Researcher: A tryptophan on a helix anchors this site on a bacterial polymerase nucleotidyl transferase domain-containing protein.

The target is: MDKEMLDTINQYKKNLEALGIRAKKIIIYGSYASGNARTDSDLDLLVLSNDLKNMDLWERLCILGRARLGIKRPMEILGMTEEEYETEHGFSFIRDEVKAKGIEII

The starting nanobody is: QLQLVESGGGLVQAGGSLRLSCTASGSVSHMGWFRQGPGKEREFVAYISRSGTNTYYADSVKGRFTISRDNAKNTLYLQMNSLKSEDTAVYYCAAKDSRPYDFDVWGKGTRVTVSS

This is the structural model for those sequences.
Amino acid sequence: MDKEMLDTINQYKKNLEALGIRAKKIIIYGSYASGNARTDSDLDLLVLSNDLKNMDLWERLCILGRARLGIKRPMEILGMTEEEYETEHGFSFIRDEVKAKGIEII
Amino acid sequence: QLQLVESGGGLVQAGGSLRLSCTASGSVSHMGWFRQGPGKEREFVAYISRSGTNTYYADSVKGRFTISRDNAKNTLYLQMNSLKSEDTAVYYCAAKDSRPYDFDVWGKGTRVTVSS
Repeated sequence: MDKEMLDTINQYKKNLEALGIRAKKIIIYGSYASGNARTDSDLDLLVLSNDLKNMDLWERLCILGRARLGIKRPMEILGMTEEEYETEHGFSFIRDEVKAKGIEII
Repeated sequence: QLQLVESGGGLVQAGGSLRLSCTASGSVSHMGWFRQGPGKEREFVAYISRSGTNTYYADSVKGRFTISRDNAKNTLYLQMNSLKSEDTAVYYCAAKDSRPYDFDVWGKGTRVTVSS
């Protein structure tokens, strides 16, 4: 994990907090977690926050996307509650990519 | 202004198959399908990430429907197999604009009727 990436994730966390979303965990997955990232690869993040509880998938994409304001690095952000993450439904990649290979930042 | 145009709806018998398409007039990121049945609220059907590698399905369609996209054509697809009368609905394409991160765009919908 390089310092620039960590600084980017910390800035994203601050932007989330400004929108009322407190990240319990932020997990890197995908190419950056597996070591196969190119310089133009998206940084794939999974945000765990119970502040997402009353939002559907589309609402979550909206607020998580809004928190990217001012960040130049290409990012793809998904979010779920801790309970949803523990019981995992609908996202088969959670078991194989996030839980098995993900890098927890906070 | 970004526009989404659905096609492929129609009348089909139960157990049959139908493929919906949705063409975007410009660059889009996340895409999905929603539907609204008679007397029901609009409900989520399927989601696909910008790269096409992450997908998610509502439980009611999992195993029967497949979402896909062709980014070279700016086109989203929904392959619907083993159709049931409960799948009767107007199907809507939705996308996030690649430039504005919090902006939704919706198509006008295409009607699917499943008869027994």

How do they meet?

Modeller: All the structures and binding effects here are computed, not measured. Numbering runs sequentially along each chain, not by an antibody scheme. That tryptophan, target W58, touches binder F34, A94, K96 and D104. Binder H30, F44 and Y47 between them cover target L57 and L61, and binder R50 forms a salt bridge with target D42.

Researcher: What do the binder mutations N54I/D104T do?

Modeller: Predicted affinity increases. In CDR2, N54 touches only target F93, whereas isoleucine also reaches Y29 and L78, a plausible hydrophobic match. In CDR3, T104 keeps the hydrogen bond to target W58 and adds packing. Binder Y56 loses target G90. Either mutation could be responsible, and both carry forward.

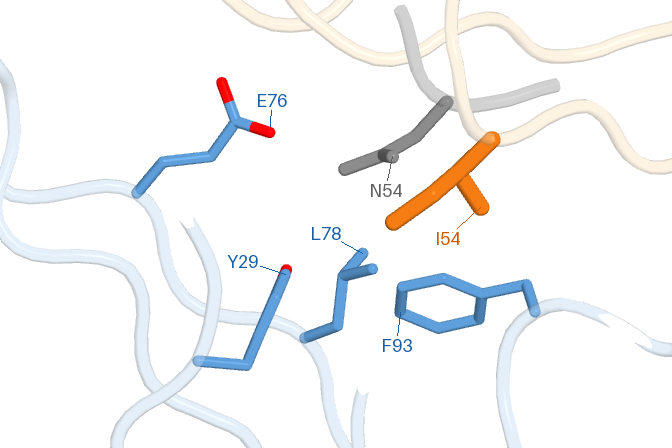
N54I near target Y29, E76, L78 and F93, with the old side chain gray, the new one orange and target residues blue. These views use one predicted model apiece and draw its polar contacts as dashes; the text counts only contacts that most of the models share.

Researcher: And P100G/T104E?

Modeller: This mutant is predicted to bind far more weakly than the best design so far. P100 only grazes the target and glycine makes no steady contact, while E104 loses both the hydrogen bond and the packing with target W58. Glycine may also loosen CDR3.

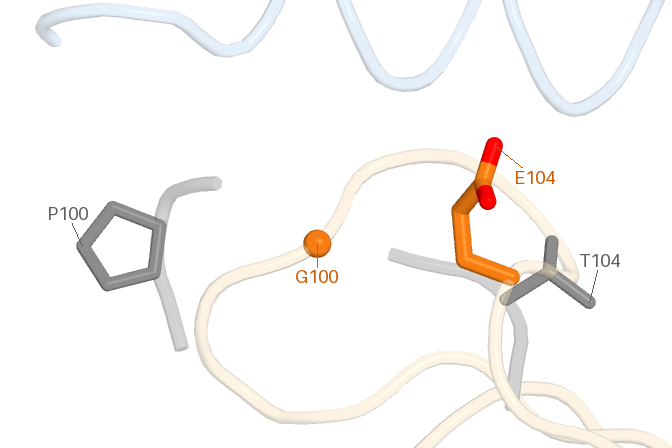
P100G/T104E, with the old binder laid onto the new pose.

Researcher: What about Y47W/R50D?

Modeller: It is a much poorer predicted binder. Framework W47 adds contacts with target W58 and L78, but position 50 trades salt bridges to target D42 and E76 for a negative charge beside both. Repulsion probably outweighs any extra packing.

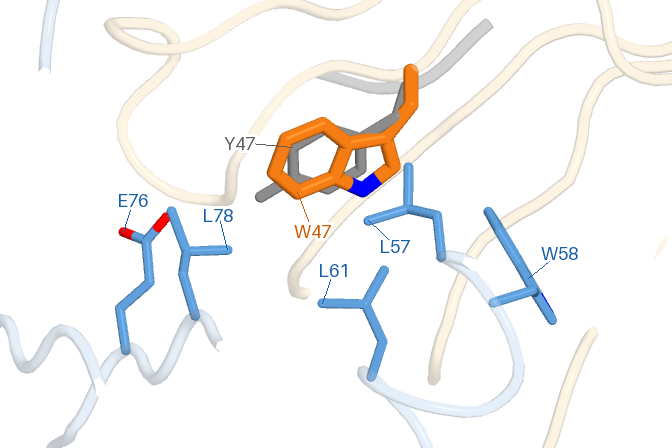
Y47W with target L57, W58, L61, E76 and L78.

Researcher: How does S49N fare?

Modeller: It is predicted to bind more tightly, and it stays. Serine in CDR2 hardly reaches target E76; the longer asparagine rests against it and forms a hydrogen bond, as suits an amide facing a carboxylate.

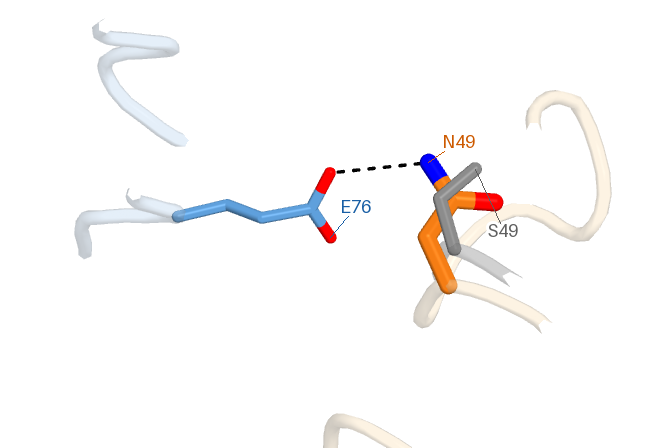
S49N beside target E76.

Researcher: What happens with Y101W/D102F?

Modeller: Predicted affinity decreases. In CDR3, Y101 lies against target L69 and D102 pairs with target R66. Neither replacement holds a steady contact, so either loss could matter.

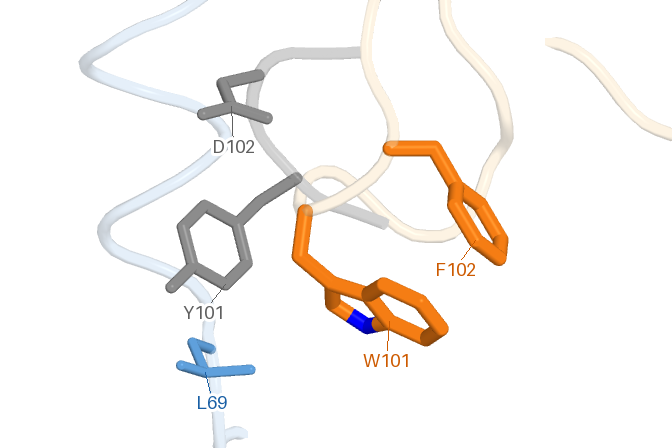
Y101W/D102F near target L69, with the old binder laid onto the new pose.

Researcher: And I54Y/D102G?

Modeller: That is expected to be a weaker binder. Tyrosine keeps target L78 and F93 but loses Y29, and glycine gives up the salt bridge to target R66. Their effects cannot be separated here.

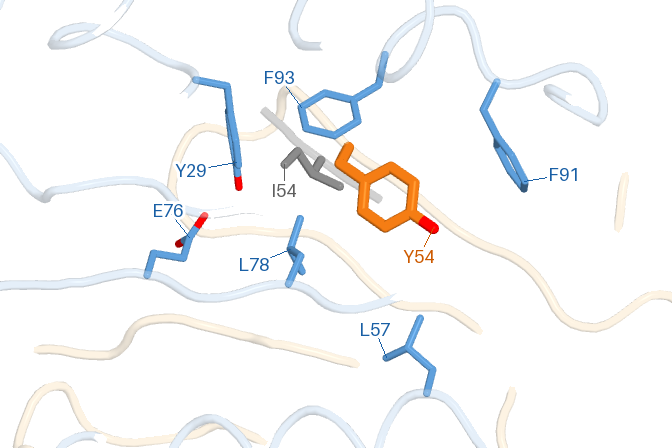
I54Y among target Y29, L78, F91 and F93.

Researcher: What does I54N do by itself?

Modeller: Predicted affinity decreases sharply. With asparagine restored, the nanobody has no reliable modelled placement, so its contacts cannot be read. This isolates isoleucine's importance, probably as a nonpolar partner for target Y29, L78 and F93.

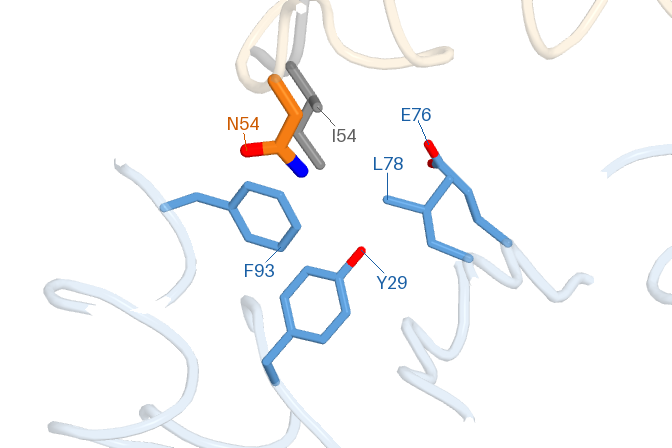
I54N with target Y29, E76, L78 and F93.

Researcher: How about H30N/D102Y?

Modeller: The mutant is predicted to bind far worse. In CDR1, H30 sits against target L61 and E76, which the smaller asparagine only brushes. Y102 gains packing with target G65 and R68 and a hydrogen bond to R68, but loses the R66 salt bridge. The gains apparently fail to compensate.

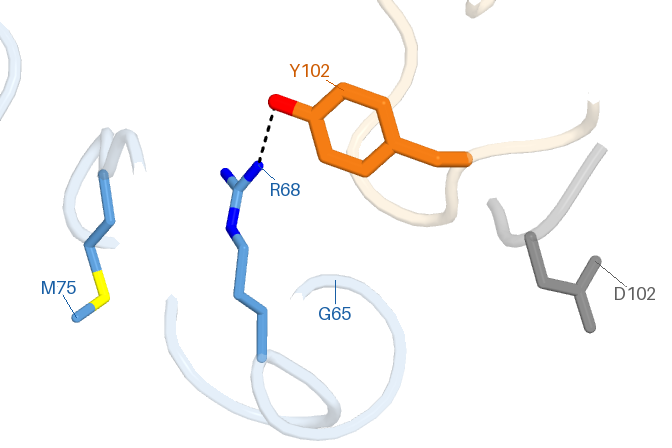
D102Y near target G65, R68 and M75, with the old binder laid onto the new pose.

Researcher: And I54L/T55Y?

Modeller: It is a poorer predicted binder. Leucine keeps target L78 and F93 but exchanges Y29 for F91, while position 55 merely skims F91 either way. Binder H30 gains contacts with target I77 and L78, yet these do not rescue it. Shape at 54 may matter as well as hydrophobicity.

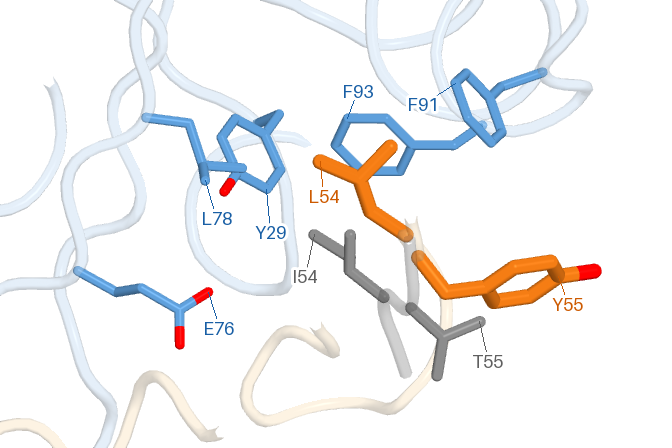
I54L/T55Y with target Y29, E76, L78, F91 and F93.

Researcher: What comes of K96L/R99Y?

Modeller: This one is expected to be a stronger binder, and becomes the best design so far. Lysine at this point touches target W58 and C62; leucine meets W58 and L61, perhaps suiting that nonpolar surface because it carries no charge. R99 has no steady partner, whereas tyrosine hydrogen-bonds to the backbone of target G70 and I71 and leans on I71. Binder Y101 also gains target R68. Neither mutation can take sole credit.

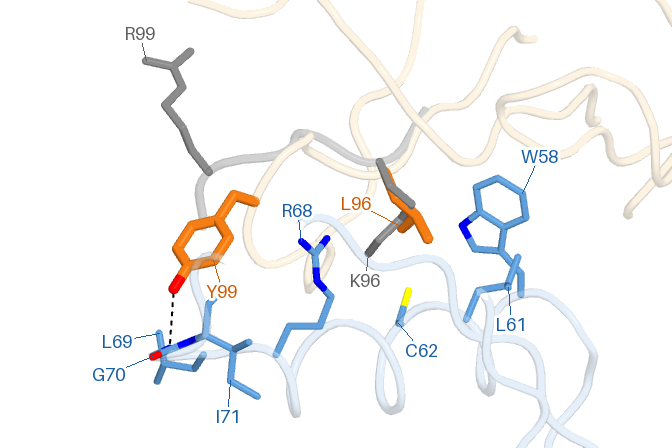
K96L/R99Y with target W58, L61, C62, R68, G70 and I71.

Researcher: And S29G/F103S?

Modeller: The mutant is predicted to bind better, and both mutations are kept. S29 in CDR1 only grazes target E76, glycine has no steady contact, and neither residue at 103 engages the target. The contacts do not explain this gain.

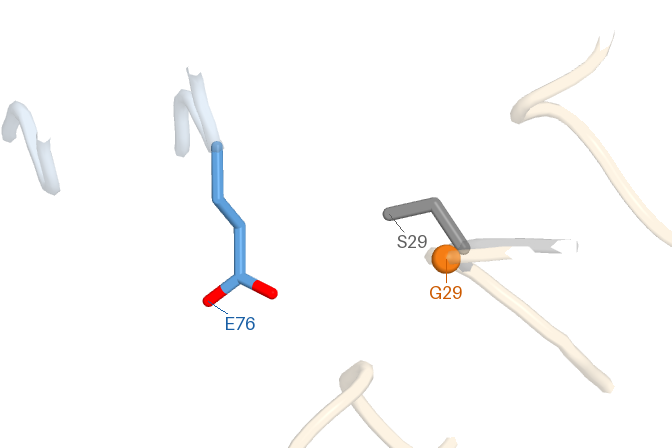
S29G near target E76.

Researcher: What about Y101W alone?

Modeller: Predicted affinity is about the same, so tyrosine stays. Tryptophan keeps target R68 and swaps G65 for L69. This hints that D102F was the costly half of the earlier pair, although the surrounding design has since changed.

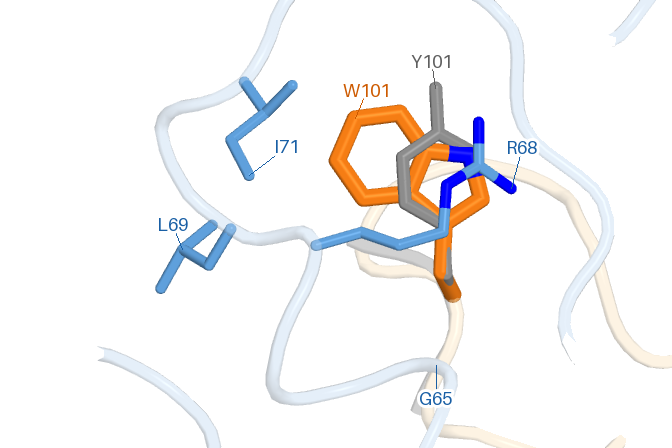
Y101W with target G65, R68, L69 and I71.

Researcher: And Y101D?

Modeller: It is predicted to bind about as well, and is not adopted. Aspartate gives up the packing against target G65 and R68 and scarcely reaches R66, so the ring's contacts seem to contribute little.

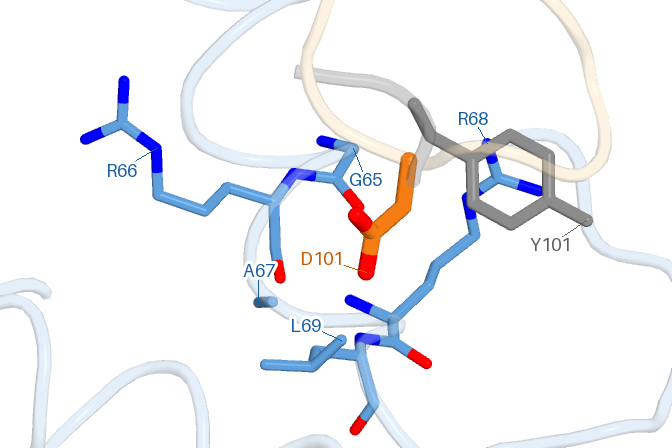
Y101D beside target G65, R66, A67, R68 and L69.

Researcher: How does G32V/N49R fare?

Modeller: It is expected to be a far weaker binder. V32, just after CDR1, presses on target W58, and R49 forms a salt bridge with target D44 in place of the E76 hydrogen bond. Binder W106 gains contact with W58, but Y47 loses its packing there, T104 loses its hydrogen bond, and I54 loses target L78. The added bulk may disturb the fit across the interface.

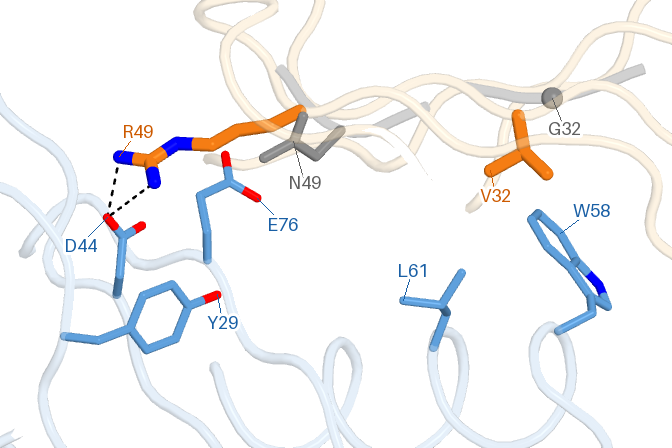
G32V/N49R with target Y29, D44, W58, L61 and E76.

Researcher: What does Y99E/Y101Q do?

Modeller: Predicted affinity hardly changes, and both tyrosines stay. In the best design so far, Y99 only brushes target L69 and G70, and glutamate makes no steady contact. Q101 loses target G65 and R68 and just grazes L69. This tolerance suggests that L96 may matter more than Y99.

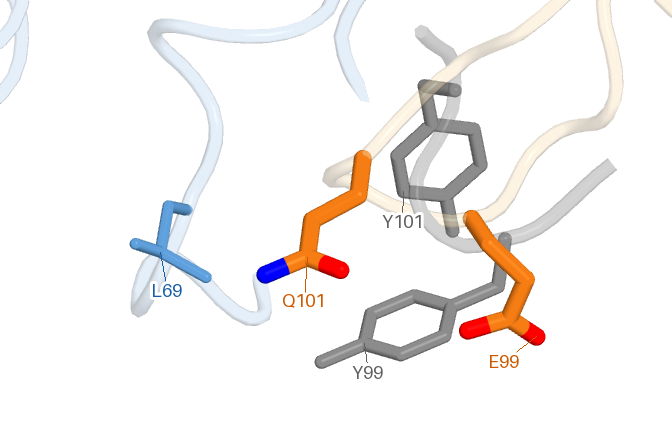
Y99E/Y101Q near target L69, with the old binder laid onto the new pose.

Researcher: And I54V/A95M?

Modeller: That mutant is predicted to bind more weakly. Isoleucine now spans target Y29, L78, F91 and F93, but the shorter valine keeps only L78 and F93. Position 95 has only marginal contact with target W58 either way, and binder Y47 loses W58. Reduced reach at 54 is a likely cause, though methionine may contribute.

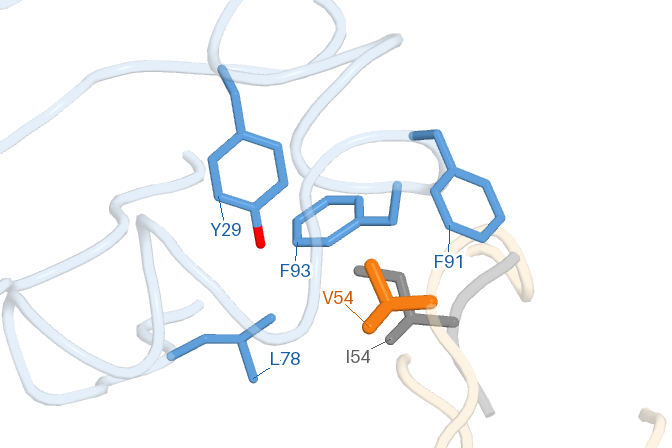
I54V with target Y29, L78, F91 and F93.

Researcher: What about R50Y/L96F?

Modeller: Predicted affinity decreases greatly. Y50 keeps the backbone hydrogen bond to target E76 but loses the D42 salt bridge. F96 retains target W58, L61 and C62 and adds G65. Losing the positive charge would fit the earlier R50D mutant, but crowding by phenylalanine is also possible.

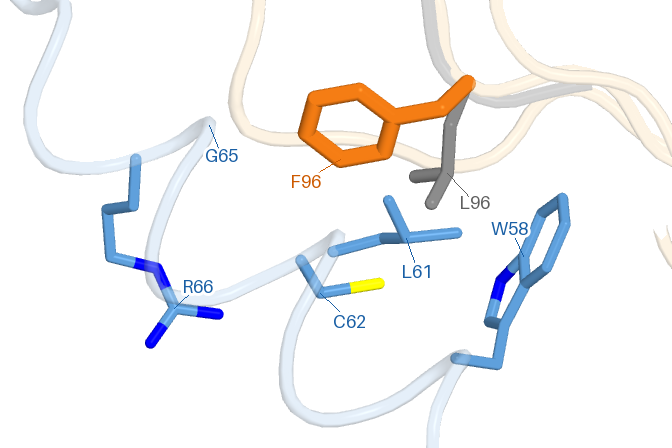
L96F with target W58, L61, C62, G65 and R66.

Researcher: Which design is best overall?

Modeller: The one carrying S29G/S49N/N54I/K96L/R99Y/F103S/D104T. It is predicted to bind far better than the start, with a confidently modelled interface.

Its sequence is: QLQLVESGGGLVQAGGSLRLSCTASGSVGHMGWFRQGPGKEREFVAYINRSGTITYYADSVKGRFTISRDNAKNTLYLQMNSLKSEDTAVYYCAALDSYPYDSTVWGKGTRVTVSS

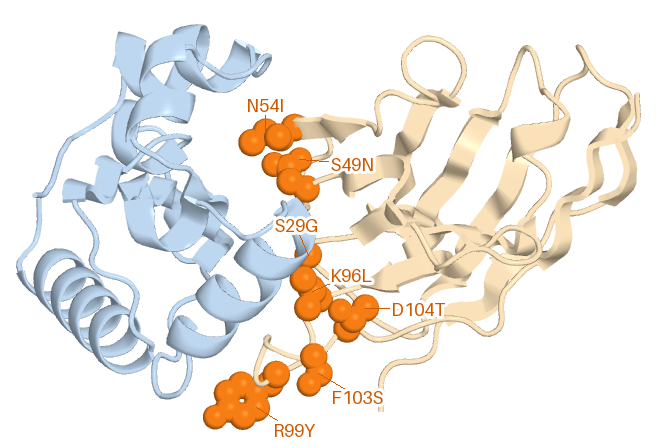
The whole final complex, with the target pale blue, the binder pale orange and side chains that differ from the start as orange spheres.

Researcher: So what does this target want from a binder?

Modeller: The predictions favor a largely nonpolar surround for target W58, L57 and L61, supplied by binder F34, F44, Y47, A94 and L96, with H30 alongside and a small hydrogen-bonding threonine at 104. At 54 they favor isoleucine, the only residue tried there that is seen to reach target Y29 as well as L78 and F93. The target's acidic D42 and E76 are best met by arginine at 50 and asparagine at 49. Aspartate at 102, near target R66, seems worth keeping, although it is only ever replaced alongside another mutation. Binder positions 99 and 101 tolerate quite different side chains.

The predictions disfavor asparagine at 54 and, on the evidence of paired mutations, losing the positive charge at 50, placing glutamate at 104, or adding bulk at 32 together with arginine at 49. Several poorer predicted binders gain new contacts while giving up established ones, so preserving those is favored over simply adding more.